The target is a thioredoxin-like protein from Aspergillus.

Target sequence: MPITEITSLQELLQTLNASTPSKVIVQASAAWCKPCDAIAPHVDRLSNEYGQKSEGGGEEQENGEKKEEGGRKGEVKFVRFDIDKAADLAQELGVRAVPAFFFFSDGELVDEYKGGRVNLLQEMIGRNV

Starting minibinder: NKLKKKKKMTKKDIEKAVKLVLEMADEYDIFSLAYRDKNGNILLVDIEKDEDNPKRVSIDLELEQVGKTLRESADIDLEDLEDFLRKFLKRQ

All structures and changes in binding described here are computed predictions; none has been measured.

## Variant 1: L33I/R36K

Both mutations lie in the binder's first strand, where Leu33 rests against target Ala97, and Arg36 lies on target Trp32 and forms a salt bridge with target Asp84. The pair is predicted to improve binding, and this variant becomes the parent. Ile33 still meets Ala97, while Lys36 keeps Trp32 but loses the salt bridge. The contacts do not explain the gain, though β-branched isoleucine may stabilize the strand.

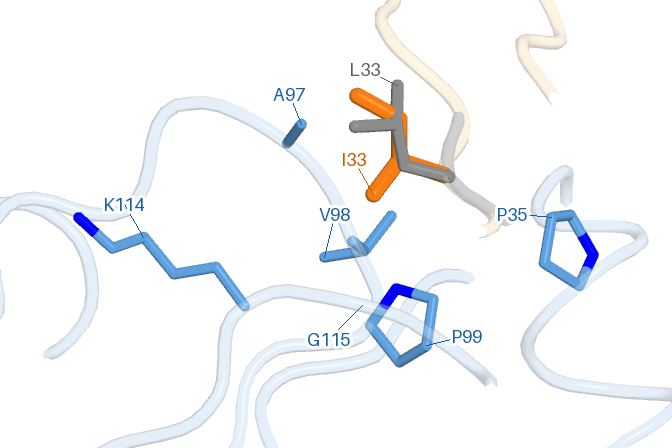
L33I beside target Ala97, Val98 and Gly115, with the old side chain gray, the new one orange and target residues blue. Here and below, any dashes link polar atoms that lie close in one sampled model; a bond that most other predictions lack is treated as absent in the text.

## Variant 2: L20V/Y28F/I30E/Y35F

In the parent, helical Leu20 touches target Arg96, and loop residue Tyr28 contacts target Tyr113 and Lys114, hydrogen bonding to the latter's backbone. In the first strand, Ile30 meets target Arg117 and Leu120, and Tyr35 grazes target Trp32 and Arg96. The variant ranks worse and is discarded. Binder Glu30 pairs with Arg117 and Ile47 gains a backbone hydrogen bond there, but Phe28 lacks the tyrosine's hydrogen bond, and binder Glu27 and Glu48 lose their salt bridges to Lys114 and Arg117. These losses may outweigh the gains.

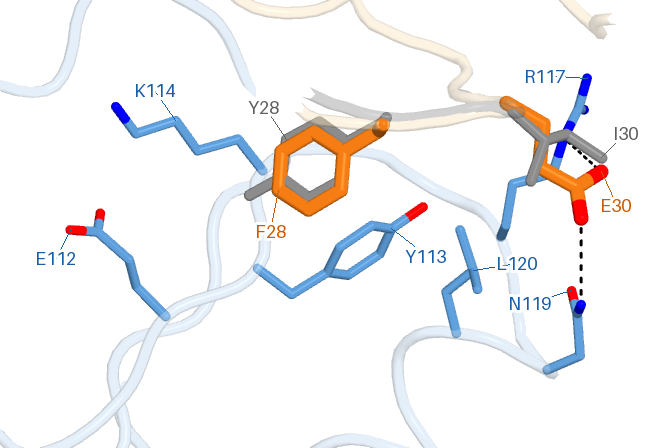
I30E and Y28F near target Tyr113, Lys114, Arg117 and Leu120.

## Variant 3: A34G/L44W

Binder Ala34 nestles against target Trp32, Cys33 and Pro35 and forms a backbone hydrogen bond with target Val98; Leu44, on the second strand, covers target Lys34 and Pro35. Predicted binding is essentially unchanged, so the parent stays. The binder adopts a different pose, with Gly34 only brushing target Trp32 and Trp44 lying against it. The new aromatic contact may compensate for those lost.

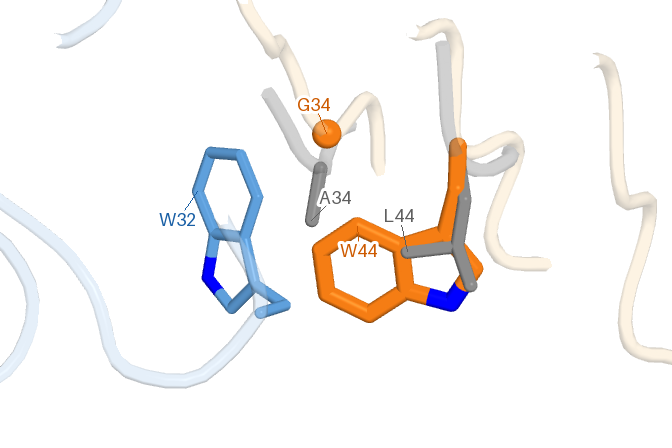
A34G and L44W beside target Trp32, with the old binder laid onto the new pose.

## Variant 4: S32Y/Y35I

Binder Ser32 touches target Gly116 and Arg117 and pairs with the Gly116 backbone, while Tyr35 makes only glancing contact with target Trp32 and Arg96. This combination is computed to be favorable and is carried forward. Tyr32 preserves the backbone pairing and reaches target Pro35, and Ile35 also skims target Ala97, although binder Glu48 loses its salt bridge to Arg117. An aromatic ring against proline and another β-branched strand residue could both contribute.

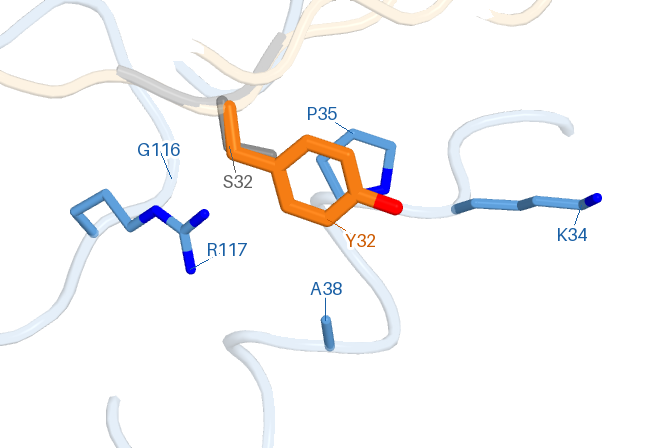
S32Y among target Pro35, Ala38, Gly116 and Arg117.

## Variant 5: F31M/E64R

Binder Phe31 lightly touches target Tyr113, Lys114, Gly115 and Arg117, and Glu64, on the third strand, forms a salt bridge with target Lys34. The mutations are predicted to impair binding and are dropped. Met31 has no consistent contact, Arg64 places positive charge near Lys34, and binder Glu62 loses its own bridge to that lysine. Repulsion is a likely cause, apparently not offset by a restored bridge from binder Lys36 to target Asp84.

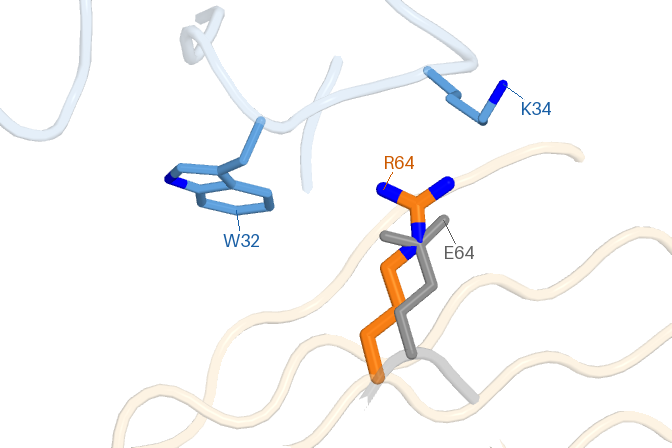
E64R near target Trp32 and Lys34.

## Variant 6: Y32L/I33M/A34D/I35V

These consecutive strand residues carry the backbone bonds to target Gly116 and Val98 and contact target Trp32, Cys33, Pro35, Ala97 and Arg117. The variant ranks worse, leaving the parent in place. In its altered pose, binder Leu32 takes over the bond to Val98 and Met33 still touches Ala97, while Asp34 and Val35 disengage. The strand may shift because aspartate suits the tight, largely nonpolar site of Ala34 poorly.

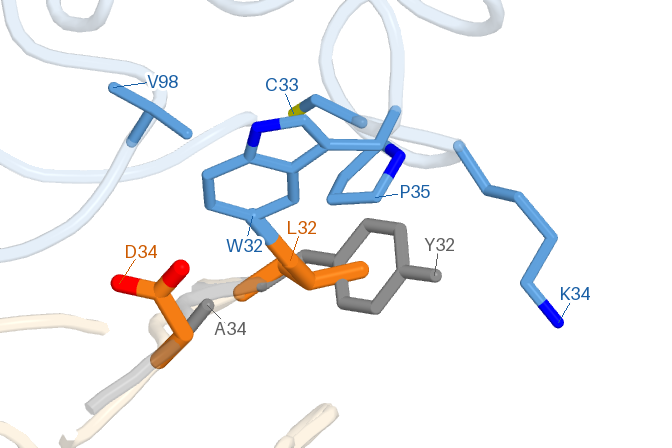
Y32L and A34D near target Trp32, Cys33, Pro35 and Val98, with the old binder laid onto the new pose.

## Variant 7: Y28Q/N39D

Both positions are in binder loops: Tyr28 contacts target Tyr113 and Lys114, whereas Asn39 has no regular partner on the target. The result is computed to be neutral, and neither mutation is kept. Gln28 preserves both contacts and the hydrogen bond to the Lys114 backbone, and Asp39 remains uninvolved. Hydrogen bonding may matter more than aromaticity at position 28.

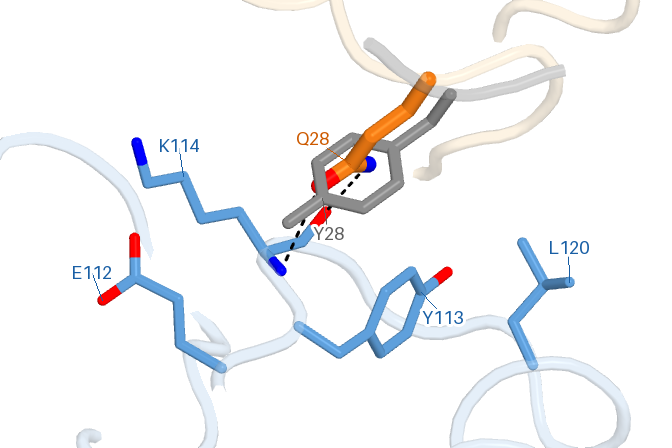
Y28Q beside target Glu112, Tyr113 and Lys114.

## Variant 8: E23W/Y28F/I30L/D46E

Binder Glu23, in the first helix, and Asp46, in the second strand, form salt bridges with target Arg96 and Arg117, respectively. Tyr28 bonds to the target Lys114 backbone, and Ile30 meets target Arg117 and Leu120. Together the mutations are computed to be strongly unfavorable, and the parent is retained. Trp23 abandons Arg96 for Lys114, Phe28 keeps only target Tyr113, and binder Tyr32 leaves Arg117. Glu46 retains its bridge, and binder Leu30 and Lys16 gain backbone hydrogen bonds, so the losses at positions 23 and 28 are the more plausible causes.

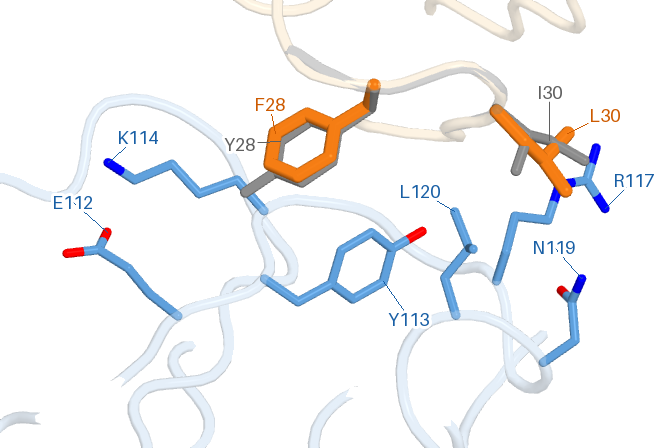
I30L and Y28F near target Tyr113, Lys114, Arg117 and Leu120.

## Variant 9: K4E/Y32V/I35Y/E64N

Binder Lys4 lies in a loop without stable target contact. Tyr32 meets target Pro35, Gly116 and Arg117, Ile35 skims target Trp32, Arg96 and Ala97, and Glu64 pairs with target Lys34. The variant ranks worse and is set aside. Val32 keeps the backbone bond to Gly116 and Tyr35 remains peripheral, but Asn64 only grazes Lys34. The missing salt bridge and the smaller side chain at 32 may both be costly.

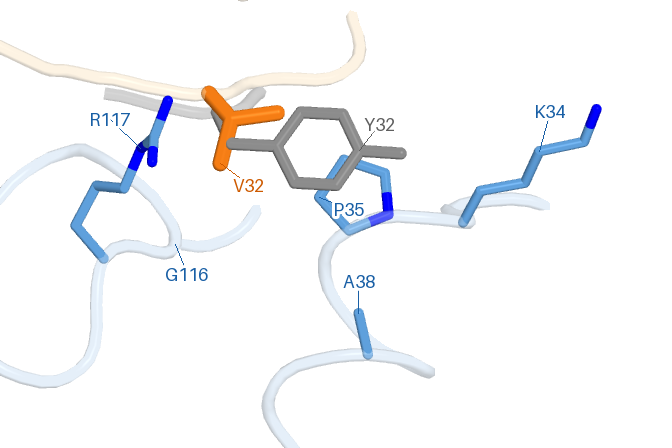
Y32V among target Pro35, Gly116 and Arg117.

## Variant 10: F31W/Y32L/K36Q/E64P

In the parent, Phe31 brushes the target around Gly115, Tyr32 pairs with target Gly116, Lys36 lies on target Trp32, and Glu64 bridges to target Lys34. Binding is predicted to be severely impaired, and the variant is rejected. No reliable pose emerges, so new contacts cannot be assigned. Proline at 64 removes a charge and could also disrupt the third strand, but its effect is not isolated.

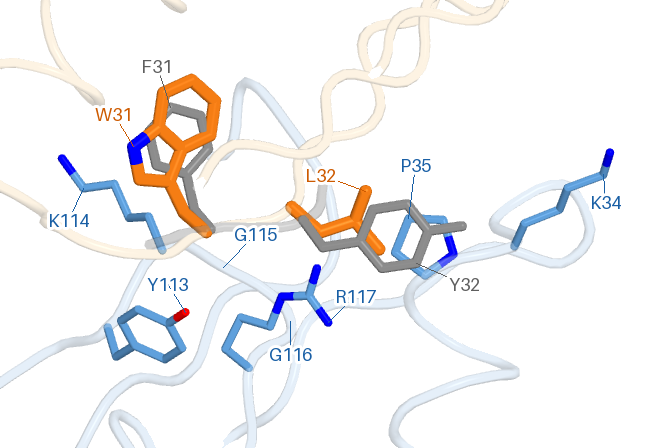
Y32L and F31W near target Pro35, Gly115, Gly116 and Arg117, with the variant laid onto the earlier design's pose.

## Variant 11: L20F/A34I

Binder Leu20 touches target Arg96, and Ala34 fits against target Trp32, Cys33 and Pro35 while bonding to the Val98 backbone. The variant ranks far worse and is not kept. Its placement on the target is uncertain. Isoleucine may be too bulky where the two backbones approach closely, although Phe20 could share the blame.

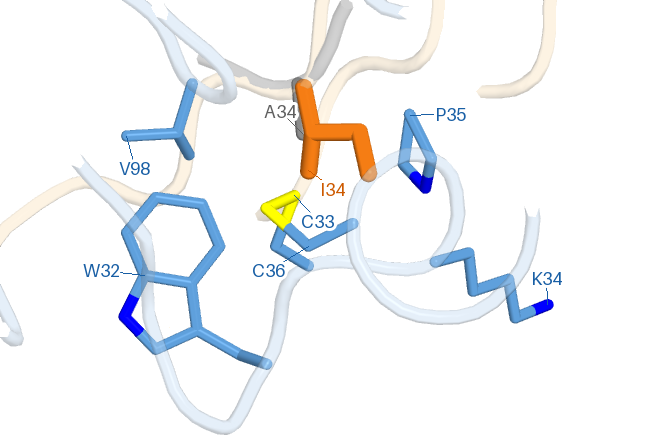
A34I near target Trp32, Cys33, Pro35 and Val98, with the variant laid onto the earlier design's pose.

## Variant 12: Y28Q/R56K

Binder Tyr28 engages target Tyr113 and Lys114, while Arg56, on the third strand, makes no persistent contact. The variant ranks level with the parent, which stays. Gln28 touches Tyr113 and again bonds to the Lys114 backbone, Lys56 remains uninvolved, and binder Glu48 regains its bridge to target Arg117. Glutamine again seems an adequate substitute for this tyrosine.

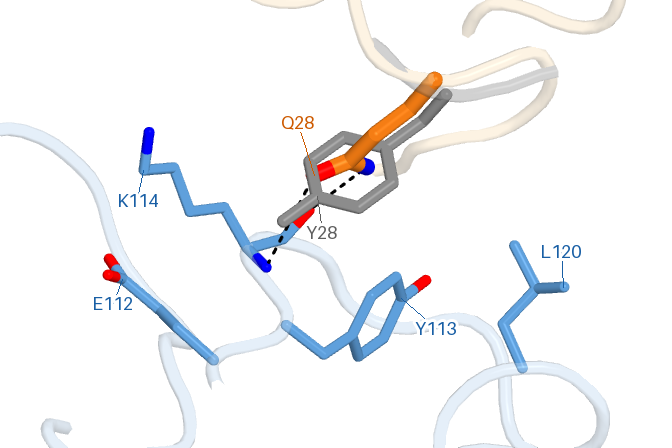
Y28Q near target Tyr113 and Lys114.

## Variant 13: Y28M/Y32D/I33L/K36I

Binder Tyr28 bonds to target Lys114, and along the first strand Tyr32 meets target Pro35, Gly116 and Arg117, Ile33 target Ala97, and Lys36 target Trp32. This set is computed to be highly unfavorable and is discarded. The binder cannot be placed with confidence. Removing a hydrogen-bonding side chain at 28 and putting aspartate, a poor strand former, at 32 are plausible causes.

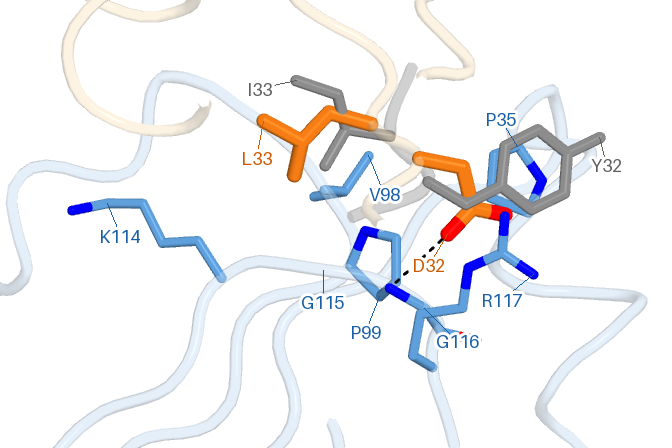
Y32D and I33L near target Pro35, Val98, Gly116 and Arg117.

## Variant 14: M24L/Y28Q

Binder Met24, in the first helix, lies against target Lys114, which Tyr28 also engages along with target Tyr113. No appreciable change in binding is predicted, and the parent stands. Leu24 keeps the lysine contact and Gln28 the backbone hydrogen bond, though binder Ile30 loses target Leu120. Either aliphatic residue at 24 appears able to cover the lysine's hydrocarbon stem.

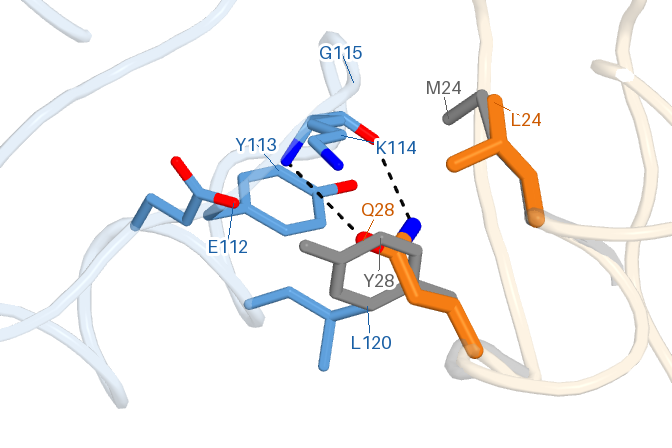
Y28Q and M24L beside target Tyr113 and Lys114.

## Variant 15: I33F/E62K

Binder Ile33 contacts target Ala97, and Glu62, on the third strand, forms a salt bridge with target Lys34. The pair is computed to be unfavorable and is not adopted. Phe33 still touches Ala97, but Lys62 brings like charge close to Lys34. Binder Tyr28, Ile30 and Ala34 also lose side contacts with target Lys114, Leu120 and Cys33, respectively. Both repulsion and displacement by the larger ring may be involved.

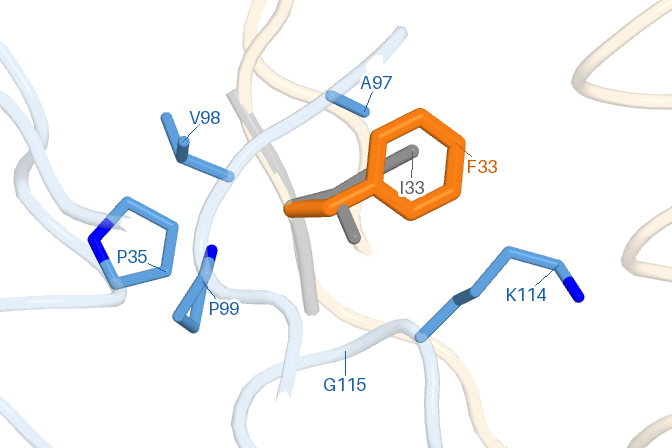
I33F near target Ala97, Val98, Pro99 and Gly115.

## Variant 16: I33Q/D46R

In the parent, Ile33 rests on target Ala97 and Asp46 pairs with target Arg117. The mutations are predicted to impair binding greatly, so both are dropped. Gln33 keeps Ala97 and bonds to the target Arg96 backbone, but Arg46 leaves Arg117 for target Pro35. Binder Ile30, Tyr32 and Ala34 lose target Leu120, Arg117 and Cys33, respectively. Reversing the charge opposite Arg117 probably unsettles the interface, perhaps compounded by a polar residue at 33.

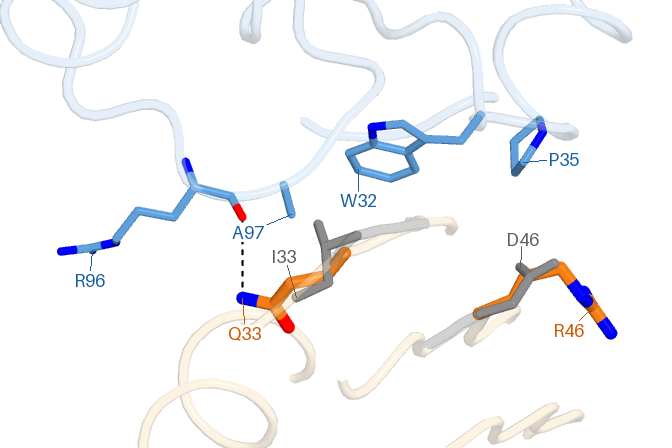
I33Q and D46R near target Pro35, Arg96 and Ala97, with the old binder laid onto the new pose.

## Variant 17: M24L/I30G/L44I/I47F

Binder Met24 touches target Lys114, Ile30 meets target Arg117 and Leu120, and Leu44 covers target Lys34 and Pro35; Ile47, in the second strand, has no lasting contact. The variant ranks better and becomes the parent. Leu24 and Ile44 preserve their contacts, while Gly30 and Phe47 form backbone hydrogen bonds with target Tyr113 and Arg117, respectively. Binder Tyr28 adds a bond to the target Glu112 backbone, and Tyr32 trades Arg117 for target Ala38 and Gly116. Removing the side chain at 30 may let the binder settle closer, though no single mutation can be credited.

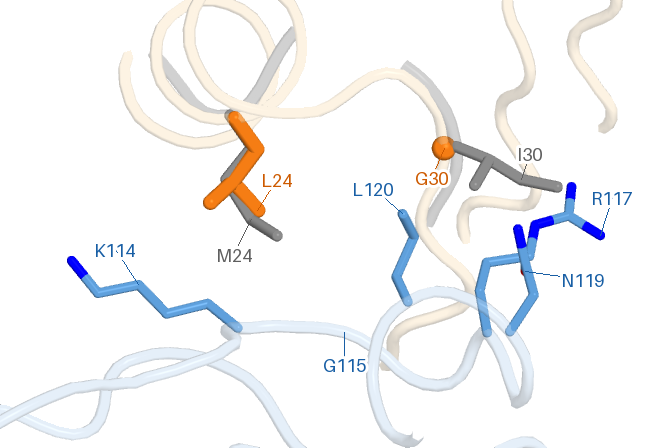
I30G and M24L near target Lys114, Arg117 and Leu120.

## Variant 18: K16E/L24I/Y32N/I33P

In the binder's helix, Lys16 has no consistent contact and Leu24 touches target Lys114. Tyr32 meets target Pro35 and Ala38 and pairs with Gly116, while Ile33 contacts target Ala97, Val98 and Gly115. The combination is predicted to impair binding and is rejected. Glu16 and Ile24 behave much like their predecessors, but Asn32 loses Ala38 and the backbone bond, and Pro33 makes only slight contact. Proline probably distorts the pairing strand. Binder Glu27 also gains a bridge to Lys114 but approaches the like-charged target Glu112.

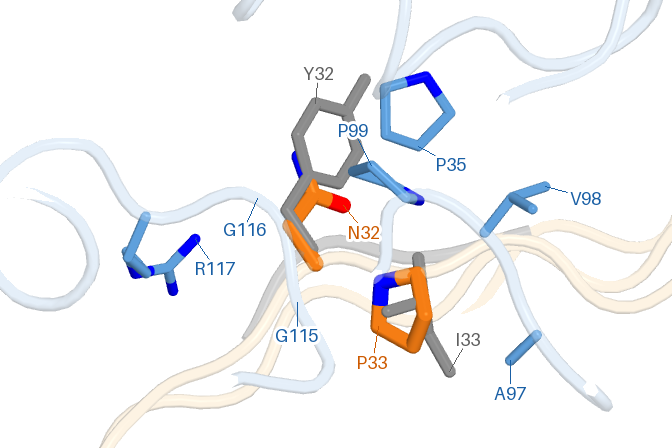
Y32N and I33P near target Pro35, Ala97, Val98 and Gly116.

## What the predictions favor

The best design is variant 17, carrying M24L/I30G/S32Y/L33I/Y35I/R36K/L44I/I47F. It ranks far better than the starting design, and its interface is predicted with confidence.

Final sequence: NKLKKKKKMTKKDIEKAVKLVLELADEYDGFYIAIKDKNGNILIVDFEKDEDNPKRVSIDLELEQVGKTLRESADIDLEDLEDFLRKFLKRQ

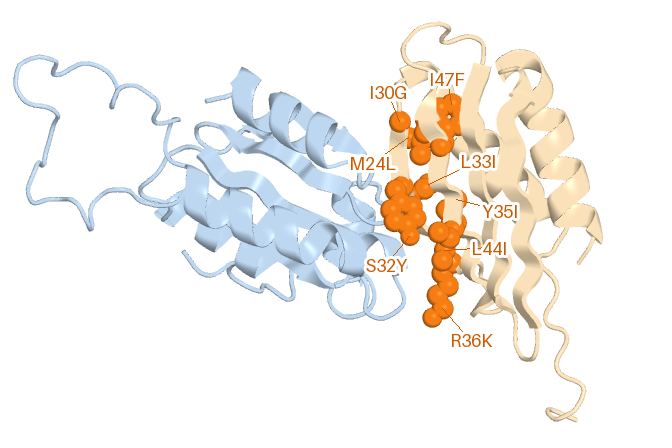
The final complex, with the target pale blue, the binder pale orange and side chains that differ from the start as orange spheres.

Because mutations were always combined, individual preferences remain inferences. The predictions favor a central binder strand whose residues 32 and 34 pair with the backbones of target Gly116 and Val98. The preferred side chains are tyrosine at 32 against target Pro35 and Ala38, isoleucine at 33 and 35 against target Ala97, and a small residue at 34 beside target Trp32 and Cys33. Glycine at 30 accompanies the best result.

Around this strand, binder Lys36 and Ile42 cover target Trp32, and Ile44 covers target Lys34 and Pro35. Aliphatic residues at 20 and 24 lie along target Arg96 and Lys114, and position 28 favors a hydrogen-bonding tyrosine or glutamine. Acidic residues are preferred at 46 and 48, opposite target Arg117, and at 62 and 64, opposite target Lys34; binder Arg71 remains an untested like charge near that lysine.

The predictions argue against positive charge at binder positions 46, 62 and 64, bulk or charge at 34, side chains unable to hydrogen bond at 28, and proline in the contacting strands.